Engineer: This site on small ribosomal subunit protein bS6, from Candidatus Gottesmanbacteria, mixes greasy side chains, charged groups and backbone across helix, strand and loop. How does a nanobody satisfy them together?

The target is MRTYELMLIVRPEVSFTEKSAEEMIHTFVGAGEARVTSVTVWGKRPLAYPINKLTEGFYVVATLTSPALRSSDLEARAASDTNIVRFLLTLKA

The starting nanobody, numbered sequentially rather than by an antibody scheme, is QVQLAESGGGLVQAGGSLRLSCAASGRTLSITFMGWFRQAPGKERDFVAGIRWSDGKTYYADSVKGRFTITRDNYKNTLYLQMDSLKPEDTAVYYCKGAFKDLRDPFYELVWGQGTLVTVSS

Analyst: It starts mainly with CDR3, which pairs backbone to backbone with the target strand at Val85 and Phe87. All structures and binding changes here are computed, not measured.

Engineer: What do K97R and L110W, both in CDR3, do?

Analyst: They give a predicted loss, with no reliable pose. Binder Lys97 hydrogen-bonds to the backbone of target Ala78, Ala79 and Asp81, while binder Leu110 rests against target Ala78, Ile84 and Val85. Bulkier replacements may crowd either spot.

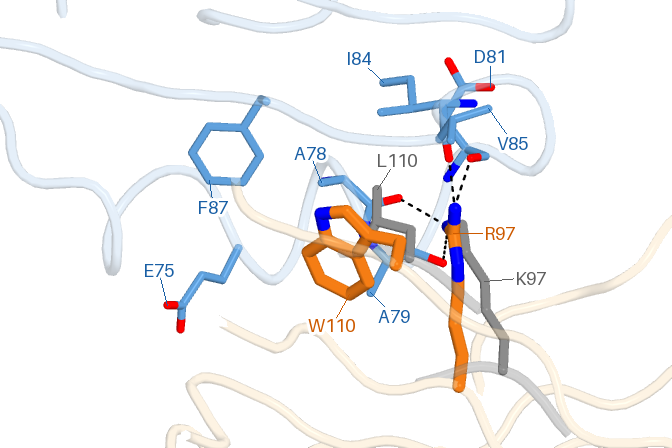
L110W and K97R near target Ala78, Asp81 and Val85, with old side chains gray, new ones orange and target residues blue. Dashes in these pictures mark polar contacts in a single prediction; the text goes by what most predictions agree on, which may be fewer bonds.

Engineer: And K97H with Y108D?

Analyst: A predicted loss, and the pose becomes uncertain. Binder Tyr108, in CDR3, lies against target Ser71, Glu75 and Phe87 and hydrogen-bonds to Glu75. Aspartate could repel that glutamate, and histidine may lack lysine's reach.

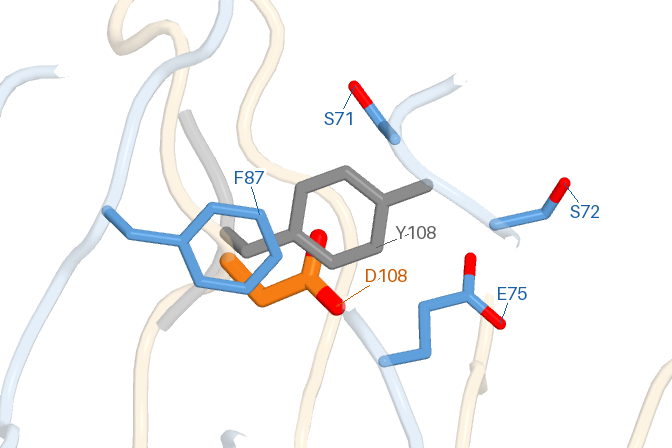
Y108D laid onto the earlier pose, near target Ser71, Glu75 and Phe87.

Engineer: How about T32S in CDR1 with F107L in CDR3?

Analyst: The prediction is a loss, without a trustworthy pose. Binder Thr32 touches target Glu75, and binder Phe107 covers target Met7, Arg86 and Leu88. Both edits trim packing surface, but their effects cannot be separated.

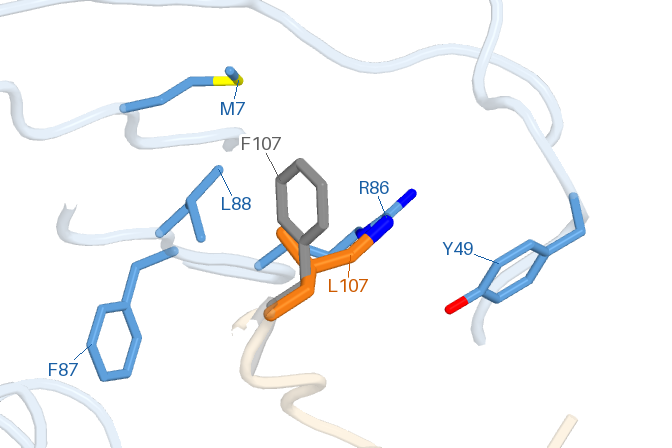
F107L near target Met7, Arg86 and Leu88.

Engineer: What about Y108P with L110S?

Analyst: That pair brings a predicted loss and no dependable placement. These binder positions pair with target Phe87 and Val85. Proline lacks the backbone NH used in strand pairing, and serine gives up leucine's greasy surface, so either could loosen the loop.

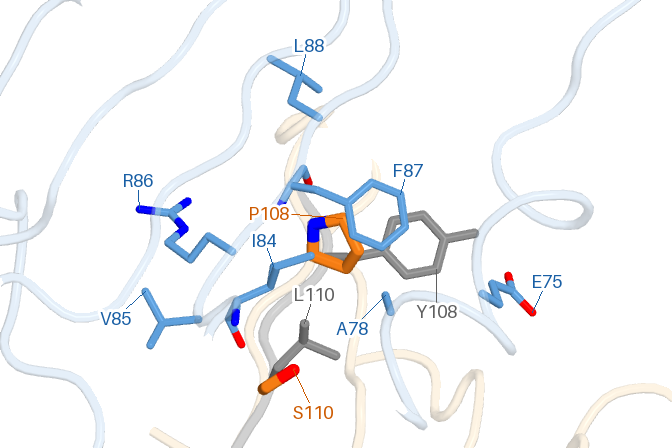
L110S and Y108P laid onto the earlier pose, near target Glu75, Val85 and Phe87.

Engineer: And F33V in CDR1 with A99V in CDR3?

Analyst: A large predicted gain, so this becomes the current lead. Binder Val33 touches target Ala79, as the phenylalanine did. Binder Ala99 had no steady contact, but Val99 meets target Ala78 and Ala79, while binder Lys97 stops packing against Ala79. Alanines leave a helix face shallow, and the valines may fit it more evenly, though neither earns the credit alone.

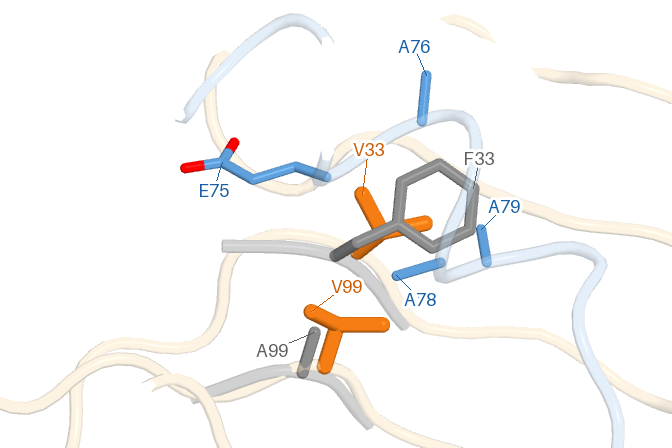
F33V and A99V near target Glu75, Ala78 and Ala79.

Engineer: What happens with Y108D and E109R on that lead?

Analyst: The predicted loss is large, with no credible pose. In the lead, binder Glu109 hydrogen-bonds to target Tyr49, touches Ile51 and forms a salt bridge with Arg86. The edits would plausibly set like charges together at both target Arg86 and Glu75.

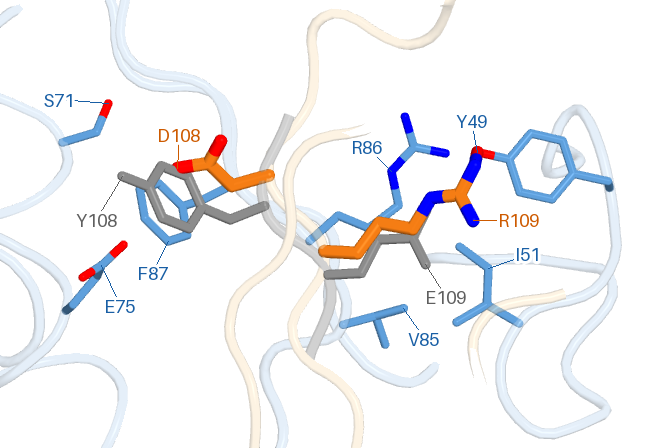
Y108D and E109R near target Tyr49, Glu75 and Arg86.

Engineer: How do T32Y and Y108V fare?

Analyst: They produce a large predicted loss. Binder Tyr32 still touches target Glu75, now joined by binder Val33. Binder Val108 keeps its packing and backbone bond with target Phe87 but no longer reaches Ser71 or Glu75, and binder Gln1 leaves target Tyr49. Strand pairing alone seems insufficient at 108, although Tyr32 may share the blame.

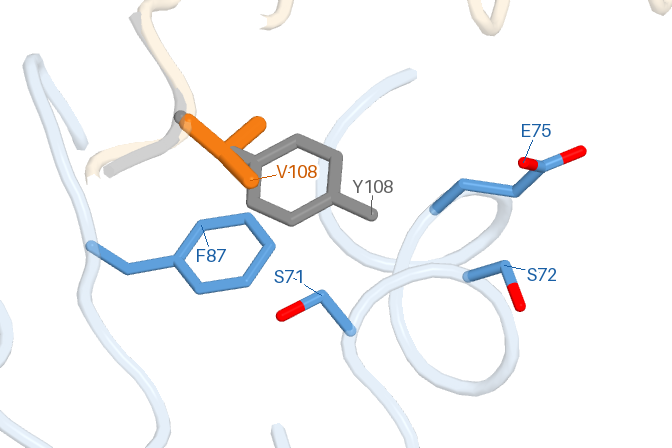
Y108V near target Ser71, Glu75 and Phe87.

Engineer: And T32Y with L110G?

Analyst: Here a large loss is predicted, and the pose is unresolved. The lead's Leu110 nestles among target Ala78, Ile84, Val85 and Phe87. Glycine would leave that hydrophobic patch uncovered and slacken the backbone. The binder's bulkier Tyr32 may also contribute.

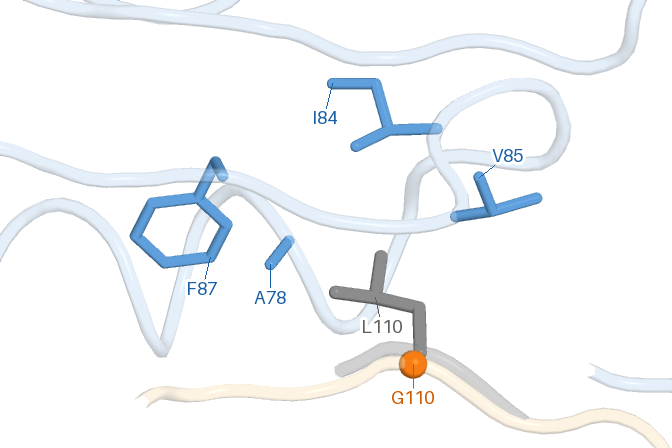
L110G laid onto the earlier pose, near target Ala78, Ile84, Val85 and Phe87.

Engineer: What of F107L with Y108F?

Analyst: The result is a predicted loss. Binder Leu107 keeps target Arg86 and Leu88 but misses Met7. Binder Phe108 preserves the packing and strand pairing, yet has no hydroxyl for target Glu75, which may be the cost. Binder Pro106 gains a backbone bond to target Leu89, while binder Gln1 loses target Tyr49.

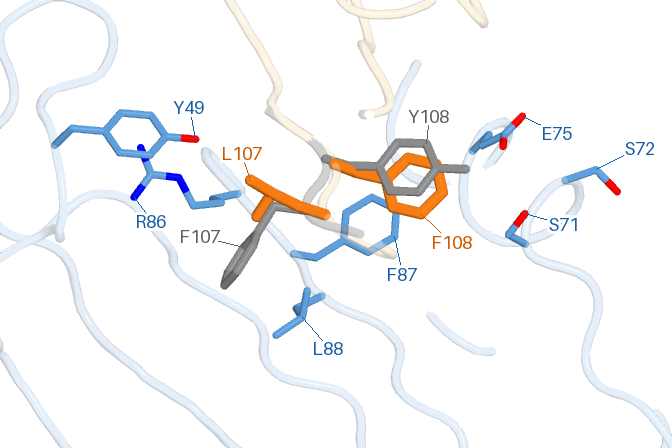
Y108F and F107L near target Glu75, Arg86 and Leu88.

Engineer: And K97M with Y108Q?

Analyst: A large predicted loss, leaving no convincing pose. Methionine approaches lysine's length but cannot donate hydrogen bonds to the target backbone around Ala78, Ala79 and Asp81. Glutamine at binder position 108 can hydrogen-bond but lacks a ring to lay against target Phe87. Either shortfall could matter.

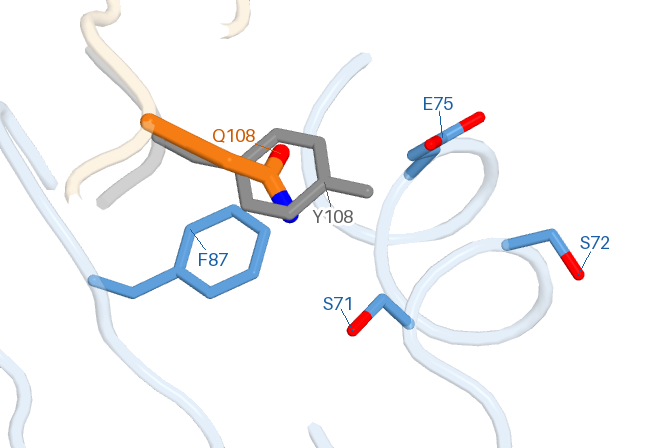
Y108Q laid onto the earlier pose, near target Ser71, Glu75 and Phe87.

Engineer: How does a trial of F107S and Y108D go?

Analyst: It yields a large predicted loss and an uncertain placement. Small polar groups replace the neighbouring binder rings that cover target Met7, Phe87 and Leu88. That probably sacrifices hydrophobic burial, besides bringing an acid toward target Glu75.

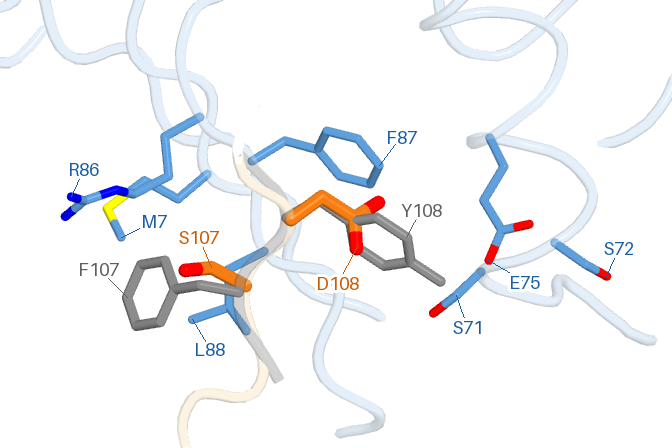
Y108D and F107S laid onto the earlier pose, near target Met7, Glu75, Phe87 and Leu88.

Engineer: And Y108D with L110F?

Analyst: The predicted loss is large, with no reliable pose. Phenylalanine is greasy like the binder's Leu110 but may be too broad between target Ala78 and Val85. Since Y108D appears in other losing pairs, this says little about phenylalanine itself.

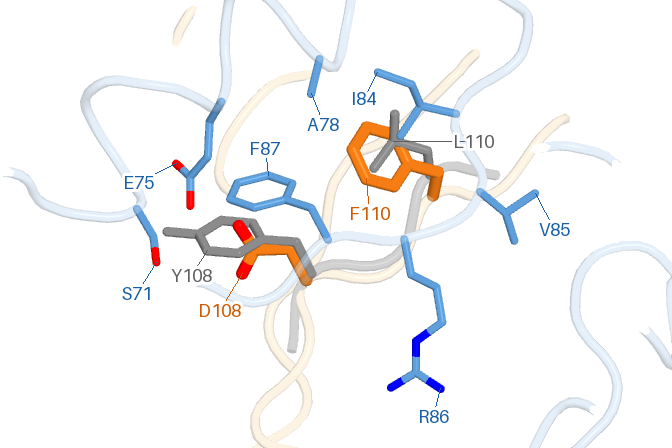
L110F and Y108D near target Glu75, Ala78, Val85 and Phe87.

Engineer: What do P106G and F107L do together in CDR3?

Analyst: They bring a large predicted gain and are carried into the current lead. Binder Pro106 rested on target Leu88, whereas Gly106 only grazes Phe87 and Leu88. Binder Leu107 just brushes the phenylalanine's former partners, plus target Tyr49 and Phe87. Binder Tyr108 gains a hydrogen bond to target Ser71, binder Val33 reaches target Glu75, and binder Gln1 leaves Tyr49.

Such light contacts hardly explain the gain. F107L was part of predicted losses while proline stayed, so glycine may let the loop settle differently, but no trial isolates it.

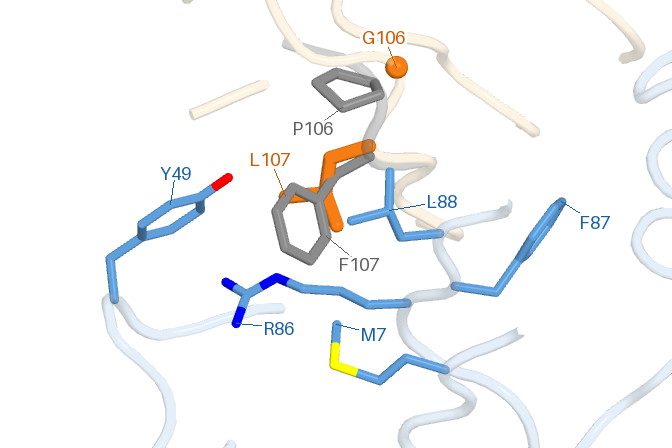
F107L and P106G near target Arg86, Phe87 and Leu88.

Engineer: And V99M with E109D?

Analyst: A predicted gain, and both join the current lead. Binder Met99 trades valine's contacts with target Ala78 and Ala79 for Glu75, which binder Val33 releases. Binder Asp109 keeps the hydrogen bond to target Tyr49 and the packing on Tyr49 and Ile51. It also forms a salt bridge with target Arg86, which the glutamate lacked in the preceding lead. Binder Leu107 settles against target Tyr49 and Leu88. The shorter acid may seat the loop more snugly, though methionine could contribute too.

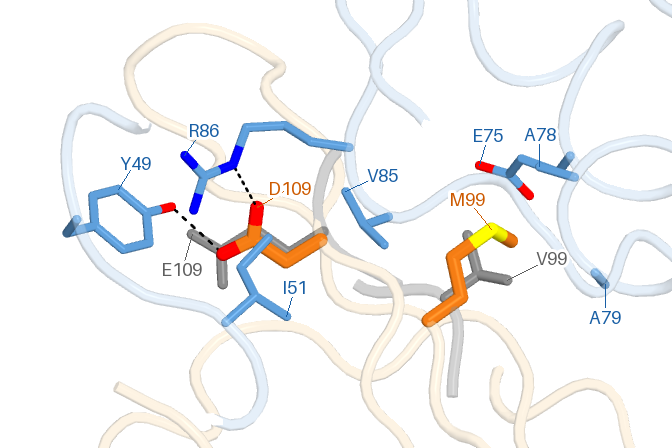
E109D and V99M near target Tyr49, Glu75 and Arg86.

Engineer: What comes of G106I with L110T?

Analyst: A large loss is predicted. Binder Ile106 gains a backbone bond to target Leu89. Binder Thr110 stays paired with target Val85 and hydrogen-bonds to the backbone of Ile84 and Val85, but leucine's packing disappears. Binder Lys101 also loses the lead's hydrogen bond to target Ser71, and binder Leu107 leaves target Tyr49. New hydrogen bonds apparently cannot make up for lost burial, a stiffer loop, or both.

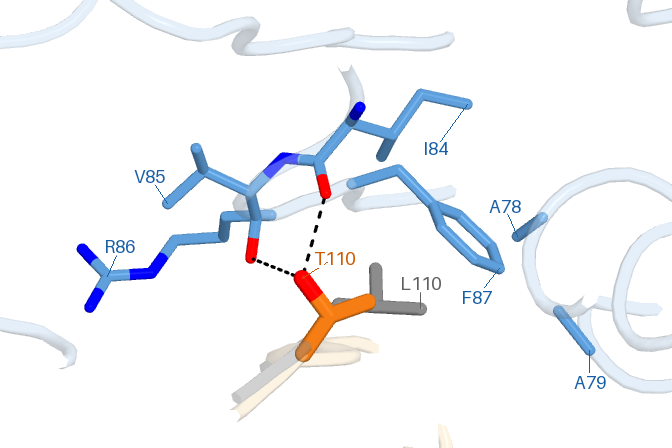
L110T near target Ala78, Ile84, Val85 and Phe87.

Engineer: And L29F in CDR1 with L107F?

Analyst: They give a predicted loss. Binder position 29 has no steady target contact either way. Binder Phe107 regains target Met7 but gives up Tyr49, and binder Lys101 and Tyr108 both lose their hydrogen bonds to target Ser71. The ring may shift this version of the loop, though an indirect effect of L29F remains possible.

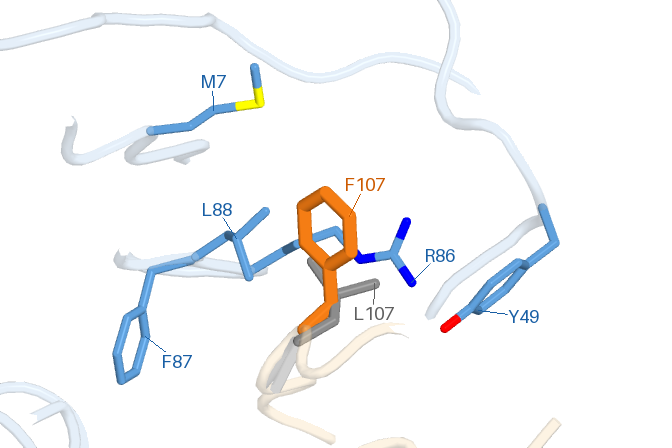
L107F near target Met7, Tyr49, Arg86 and Leu88.

Engineer: Which design comes out best overall?

Analyst: The one carrying F33V, A99M, P106G, F107L and E109D. It shows a large predicted gain over the start, with a confidently modelled interface.

Its sequence is QVQLAESGGGLVQAGGSLRLSCAASGRTLSITVMGWFRQAPGKERDFVAGIRWSDGKTYYADSVKGRFTITRDNYKNTLYLQMDSLKPEDTAVYYCKGMFKDLRDGLYDLVWGQGTLVTVSS

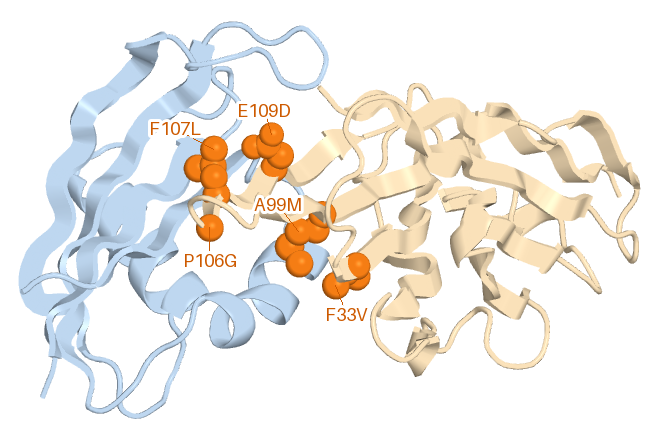
The final complex, with the target pale blue, the binder pale orange and side chains that differ from the start as orange spheres.

Engineer: So what does this target want from a binder?

Analyst: The predictions favor a CDR3 paired with the target strand through binder Tyr108 and Leu110. Tyrosine supplies a ring for target Phe87 and hydrogen bonds to Ser71 and Glu75, while leucine covers the patch around Ala78, Ile84 and Val85. Binder Lys97 donates hydrogen bonds to the backbone at the target helix's end, and a short acid at 109 meets target Tyr49 and Arg86.

Around that core, they favor binder Val33 and Met99 against the helix, and flexible Gly106 alongside Leu107. Binder framework residues Phe37 and Trp112, never edited, rest on target Thr82.

Because the edits came in pairs, the cautions are inferences: avoid removing the ring or hydroxyl at binder position 108, placing like charges opposite target Glu75 or Arg86, replacing binder Lys97, or making binder position 110 tiny, polar or bulky.